# Mutating a minibinder against AcuB

This site on the acetoin utilization protein AcuB, from Bacillota, poses a mixed chemical problem. A binder has to satisfy exposed backbone hydrogen-bonding groups, cover hydrophobic side chains spread over strands and helices, and accommodate the charges beside them.

Target sequence: MKVKHIMRSRVIAVKPQEEVSTALKIMNENRINGTPVVDDNNKLLGIVVKADIYRFLIAPGHYESCPVDWVMTKDVVTAHPEEDLITAARRLREKMSLHFLW

Starting binder, 81 residues: DSKFALLQTPSGRAYLVQFYRDDDEPYVTIYEFEEDGIYAIAELPVSEVLDLSEEEIEKLSPDEALLVRALKVIIPPEENQ

Predicted starting complex, target first:
């Protein structure tokens, strides 16, 4: 019972210019809490999550018609395709500051 | 609350890994990017990722095996304090 949550669920990504309301609809219809934000070439630009959308909508001047770009998290550390993955993993370990996991 | 890494394997596929805590337990969620869409392919406690044996890793696809090995390097050891 070491692997409890193996699943394969299709995720519908959104574009940065799409409305927050569209992202919420996608998340609700697919029962997911977040979705990738990609450009026209499916390159990752960021991640949008429900909790951040709800927090965004509380502030004055923030509407469901606002673009996802205003809410998405852009802090994504990337291993470049020319790097050996294990070598890149050592660099990412130092760069990402994942000690908060513990 | 979350940190993200984008990883690419020699197959050319891209994976997004989310590192986060859920109710005092560390988790990872792995997303796979394919031509027909993006898929959440795993949601596991960090402890389970770290506990995967080589025998268990060998049952995974080549990409998944490499990702697990990379994650074991990326995730820092729990400190002895």
């Amino acid at each position: 019972m070491k692997v409890k949550h193996i699943m394969r669920s299709r995720v519908i990504a959104v574009k940065p210019q799409e409305e927050v309301s569209t992202a919420l609809k996608i998340m609700n219809e697919n029962r997911i809490n977040g979705t990738p934000v990609v450009d026209d070439n499916n390159k990752l630009l960021g991640i949008v999550v429900k909790a951040d959308i709800y927090r965004f909508l509380i502030a004055p001047g923030h509407y469901e018609s606002c673009p996802v770009d205003w809410v998405m998290t852009k802090d994504v550390v990337t291993a470049h395709p020319e790097e050996d993955l294990i070598t890149a993993a050592r660099r990412l370990r130092e760069k990402m500051s994942l000690h908060f996991l513990w | 609350d979350s940190k993200f890494a984008l990883l690419q394997t020699p197959s050319g596929r891209a994976y997004l890994v989310q590192f986060y805590r859920d109710d005092d337990e560390p988790y990872v969620t792995i997303y796979e990017f394919e031509e027909d869409g993006i898929y959440a392919i795993a949601e596991l406690p960090v402890s389970e990722v770290l506990d995967l044996s080589e025998e268990e890793i060998e049952k995974l696809s080549p990409d998944e095996a490499l990702l697990v090995r990379a994650l074991k390097v990326i995730i820092p050891p729990e400190e002895n304090q």

All structures and binding effects here are computed predictions, with no experimental measurement behind them. Each design is made from the best one so far, called the reference, and compared with it. Target residues are marked as such, and all others belong to the binder.

## I41V/A70L

I41, on strand 4, grazes target I6, M7 and R8, while A70, on helix 3, rests against target L85. Predicted affinity falls, so the starting design remains the reference. L70 also reaches target A89, but L7 leaves target L85 and Q8 leaves target P81. The larger leucine may displace strand 1, though its effect cannot be separated from that of I41V.

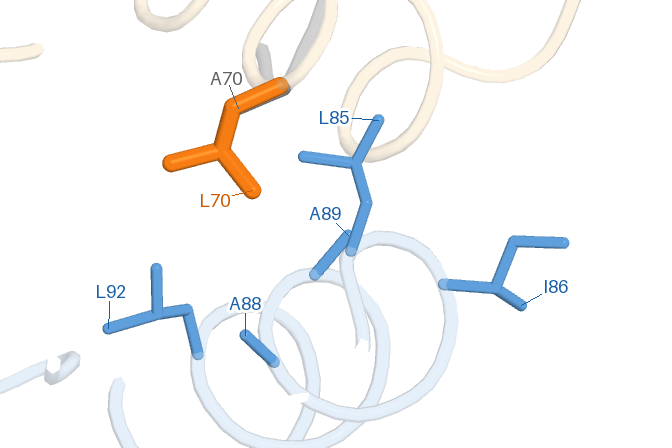
A70L near target L85, I86 and A89, with the old side chain gray, the new one orange and target residues blue. Only one of the repeated predictions is pictured each time, with dashes for its possible hydrogen bonds; a bond that most other predictions lack is treated as absent in the text.

## Q8R/E79Y

Q8, on strand 1, lies against target P81, and the loop residue E79 only brushes target H99. The predicted effect is negative, and neither mutation is kept. The binder cannot be placed reliably in this design, so contacts offer no explanation.

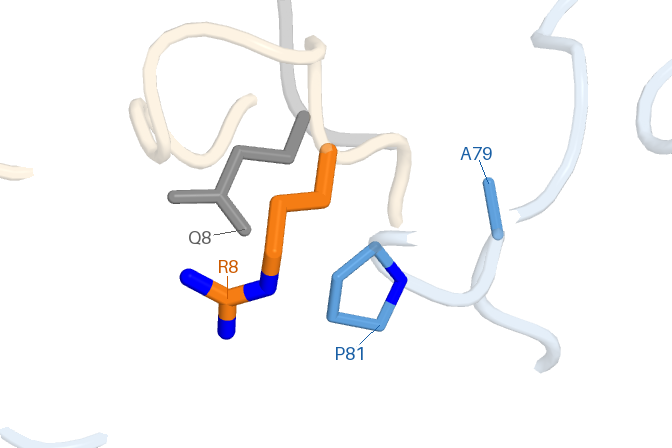
Q8R beside target A79 and P81.

## P26W/I74Q

P26, on strand 3, contacts target L101 and W102, and I74, on helix 3, meets target A89 and L92. The pair brings a large predicted loss and is dropped. Its modelled placement is uncertain, so any reason is conjecture: tryptophan may be too bulky, or glutamine too polar for a hydrophobic helix face.

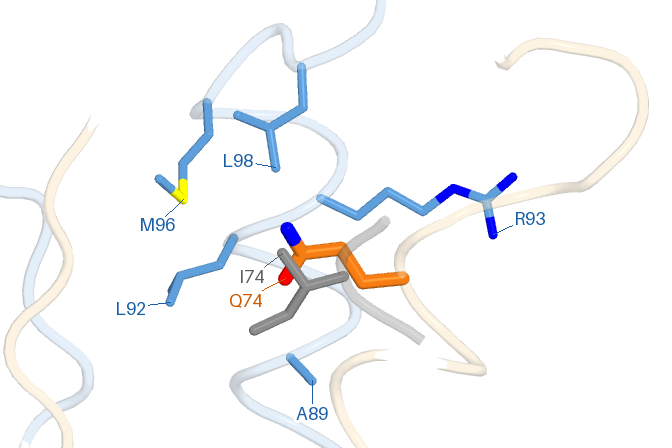
I74Q laid onto the reference pose, near target A89, L92 and M96.

## Y31W/A40T

Y31, on strand 3, touches target V11, while A40, on strand 4, shares a backbone hydrogen bond with target S9. Predicted affinity rises, and this design becomes the reference. W31 spans target V11 and P36, T40 keeps the backbone bond, and I41 settles against target R8. The broader indole plausibly covers more nonpolar surface, and threonine suits a strand, so either could contribute.

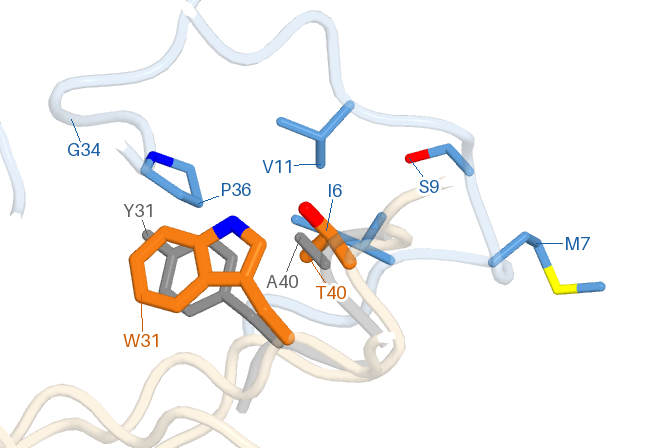
Y31W and A40T among target S9, V11, G34 and P36.

## A5V/Q18W

A5, on strand 1, contacts target M96, and Q18, on strand 2, scarcely reaches target V49. The result is a predicted gain, and both mutations join the reference. V5 adds target L92, while W18 lies across target N33, G34 and V49. Nearby, L16 gains target P36 and W31 gains target G34. Both new side chains probably fill space that was loosely occupied.

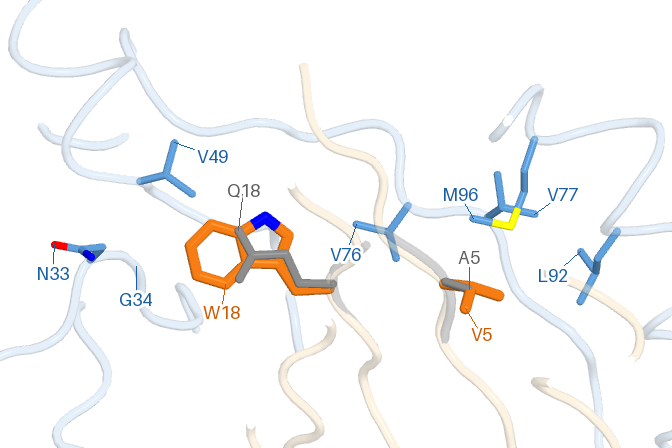
A5V and Q18W with target N33, G34, V49, L92 and M96.

## D36T/E48P

The loop residue D36 holds target R10 through a backbone hydrogen bond and a salt bridge. E48, on helix 1, skims target K2. Predicted affinity decreases, and the reference stands. T36 retains only the hydrogen bond, P26 and V46 lose target W102, and I38 loses target P36. Removing the charge pair may be costly, and proline may distort the helix.

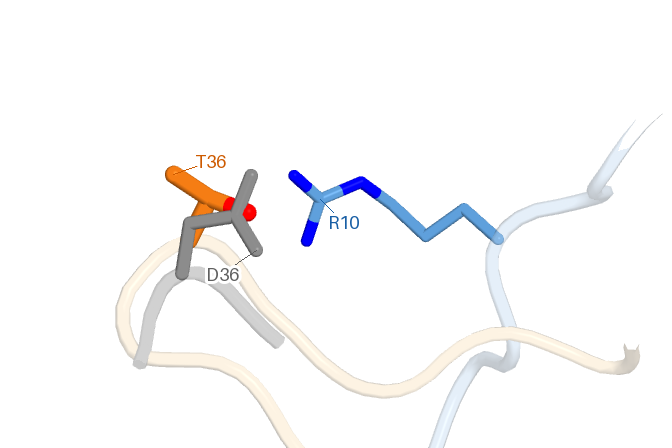
D36T next to target R10.

## L6S/I38V

L6, on strand 1, nestles against target L44 and T78, and I38, on strand 4, against target V11 and P36. Shortening both is predicted to be harmful, and neither change is retained. Their backbone hydrogen bonds survive, but S6 loses target L44 and V38 loses target P36. Although F33 picks up that proline, it apparently does not make up for the lost hydrophobic cover.

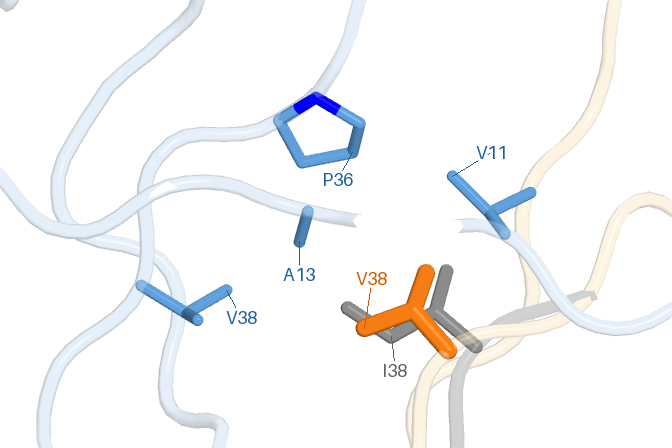
I38V near target V11, A13 and P36.

## K3R/P76N

K3, on strand 1, lies along target L98 and F100. P76, in the C-terminal loop, touches target L98 and H99 and makes a backbone hydrogen bond to target W102. Predicted affinity is about unchanged, so the reference stays. R3 forms a salt bridge with target D52 but approaches the like charge of target R55, and N76 has no lasting contact. Gains and losses may cancel.

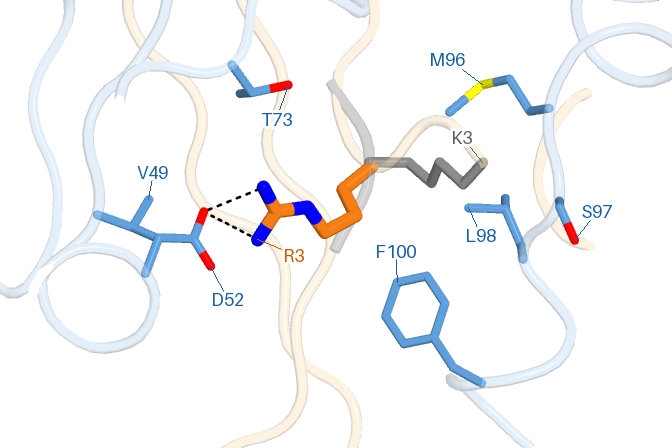
K3R with target D52, L98 and F100.

## Q8M/P26L

Q8 sits against target P81, and P26 against target L101 and W102. This design gives a predicted loss and is set aside. Both new residues keep those partners, yet F19 loses target L98, L50 loses target W102 and I74 loses target L92. The more hydrophobic side chains may fit locally at the expense of the surrounding packing.

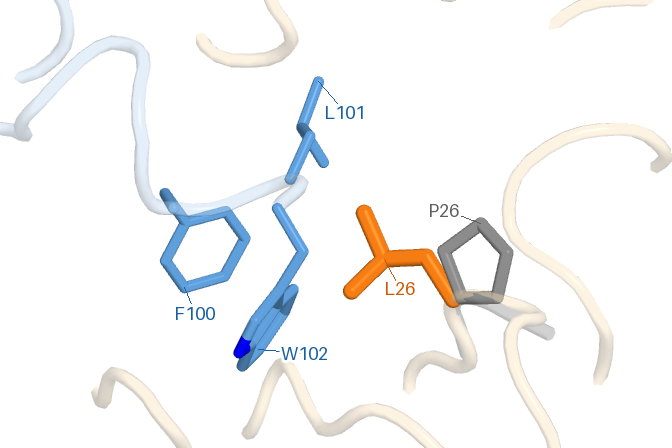
P26L beside target F100, L101 and W102.

## E32W/E48N

E32, on strand 3, forms a salt bridge with target R8, while E48 has only a glancing contact with target K2. Predicted affinity falls, and both glutamates stay. W32 leans on target R8, but the salt bridges to it from positions 32 and 34 both disappear, and N48 makes no stable contact. An aromatic ring seems a poor substitute for charge pairing at this arginine.

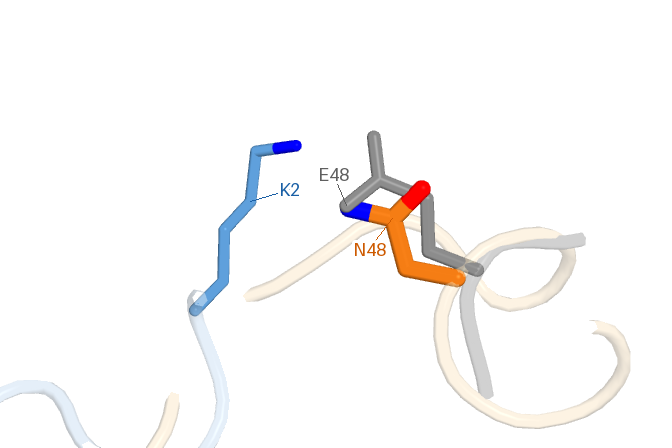
E48N near target K2.

## F4K/R69Y

F4, on strand 1, covers target I47, T73 and V76, and R69, on helix 3, just reaches target I86. Predicted affinity decreases sharply, and the design is discarded. K4 hydrogen-bonds to target T73 and Y69 meets target A89, but the binder shifts and K3 loses target L98 and F100. A charge on this largely nonpolar patch may be responsible, as may the new ring on the helix.

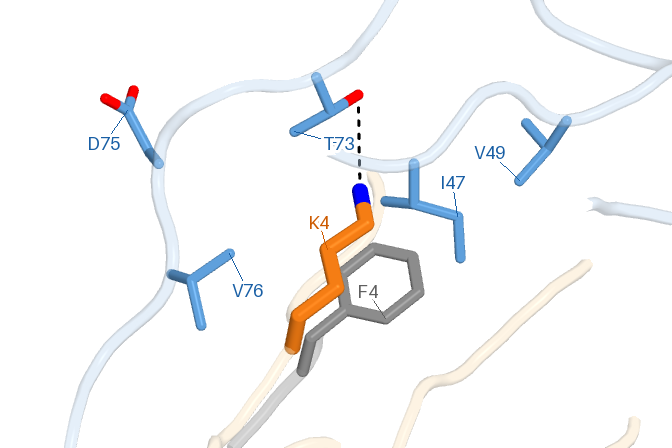
F4K among target I47, T73 and V76.

## L6M/F33Q

L6 contacts target L44 and T78, and F33, on strand 3, shares target L44. The predicted effect is negative, leaving the reference as it is. M6 keeps its partners and adds target V76, whereas Q33 only grazes target N42, K43 and L44. Trading an aromatic ring for an amide probably leaves that leucine less well covered, though methionine's flexibility could also carry a cost.

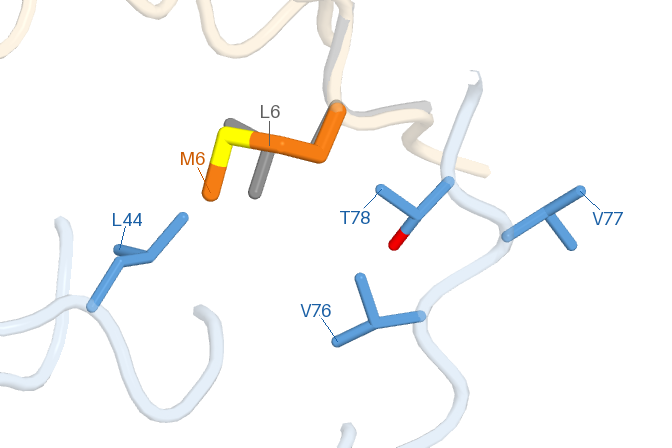
L6M against target L44, V76 and T78.

## D1N/I41V

The N-terminal D1 brushes target F100, and I41 rests on target R8. The pair is predicted to be harmless, with no clear benefit, and is not adopted. N1 lies against target F100, and V41 maintains the arginine contact. These conservative changes appear to disturb little.

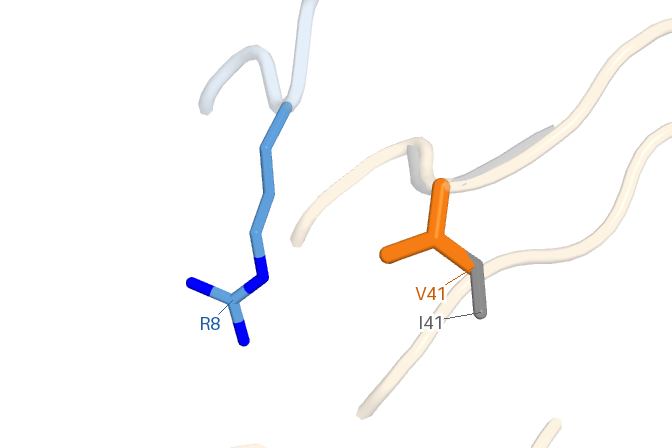
I41V beside target R8.

## L6E/L50A

L6 touches target L44 and T78, while L50, on helix 1, meets target W102. A predicted loss follows, and both leucines stay. E6 keeps the backbone pairing and hydrogen-bonds to target T78 but gives up target L44, and A50 no longer reaches the tryptophan. The added polar bond does not seem to repay the missing hydrophobic contacts.

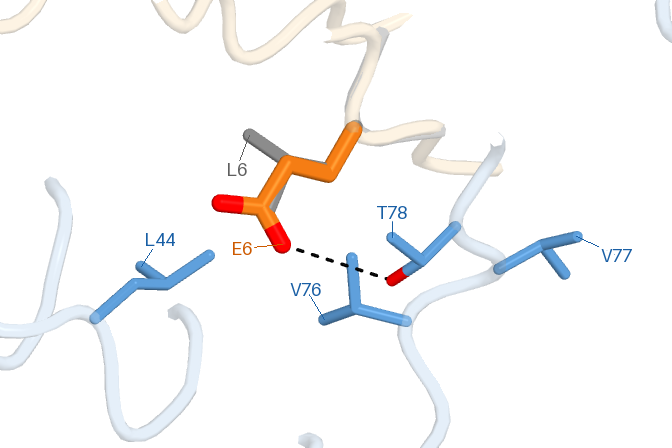
L6E with target L44, V77 and T78.

## L44A/L52H

The binder's own L44, on strand 4, has no persistent target contact, and the loop residue L52 skims target V3. Predicted affinity holds roughly level, and the reference is retained. Neither new side chain engages the target steadily, which suggests that these positions matter little to the interface.

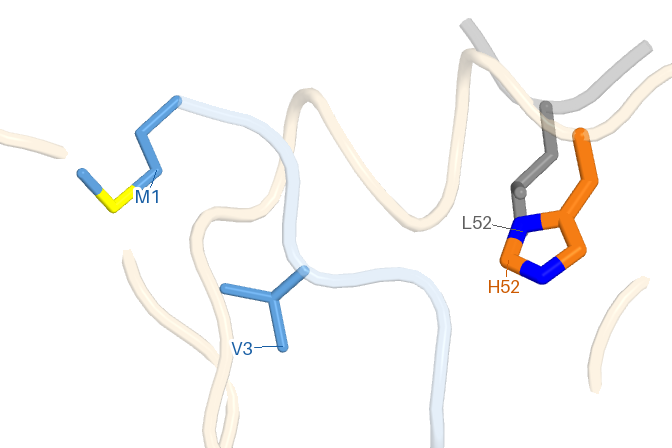
L52H near target M1 and V3.

## F4A/V73L

F4 lies over target I47, T73 and V76, and V73, on helix 3, contacts target A89 and R90. Predicted affinity increases, making this the new reference. A4 keeps target V76 and pairs with the backbone of target V77, while L73 meets target I86 and A89. W18 gains target I47, K3 forms a salt bridge with target D75, and D22 hydrogen-bonds to target N33. Removing the ring may let its neighbours settle closer, leucine may fit the target helix better, or both.

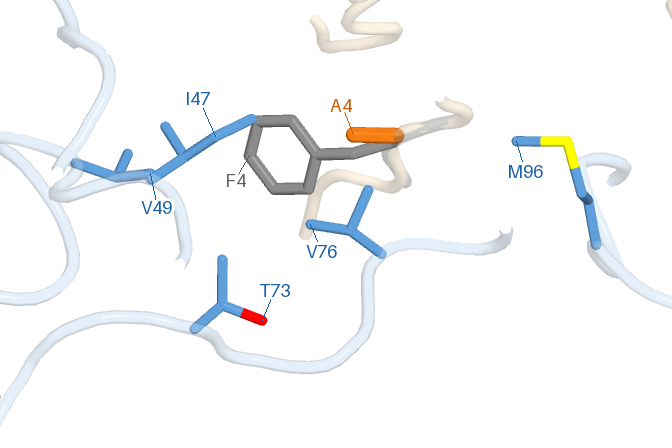
F4A among target I47, V49, T73 and V76.

## L6S/I38V

In the updated reference, L6 still contacts target L44 and T78, and I38 still contacts target V11 and P36. Predicted affinity falls here too, and the mutations are dropped. S6 and V38 again lose target L44 and P36 respectively, and the new links from K3 and D22 vanish. Backbone pairing persists, suggesting that it works best with hydrophobic packing alongside.

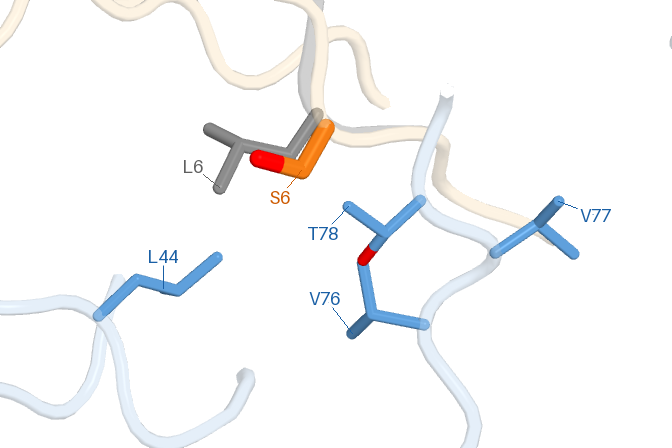
L6S beside target L44, V77 and T78.

## The design carrying F4A/A5V/Q18W/Y31W/A40T/V73L

The best design combines these six mutations and shows a large predicted gain over the start.

Final sequence: DSKAVLLQTPSGRAYLVWFYRDDDEPYVTIWEFEEDGIYTIAELPVSEVLDLSEEEIEKLSPDEALLVRALKLIIPPEENQ

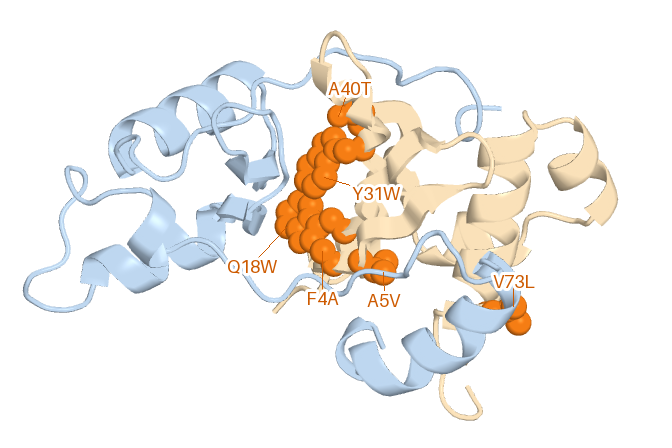
The whole final complex, with the target pale blue, the binder pale orange and side chains that differ from the start as orange spheres.

## What this target wants from a binder

The predictions favor backbone pairing at two places: A4 and L6 with target V77 and A79, and I38 and T40 with target V11 and S9. They favor hydrophobic cover alongside, with L6 and F33 on target L44, I38 on target P36, and the broad rings of W18 and W31 over target G34, P36, I47 and V49.

The target helix from L85 to M96 suits aliphatic side chains, namely V5, L7, A70, L73 and I74. P26, V46 and L50 supply nonpolar contacts to target W102. Acidic residues are favored at 32 and 34, facing target R8, and at 36, near target R10.

The predictions argue against polar replacements at 6, 33 and 74, shorter side chains at 38 and 50, extra bulk at 26 and 70, and proline in helix 1. Position 4 accepts alanine, whereas lysine there accompanies a large predicted loss. Because every design changes two residues, these preferences are inferences from pairs.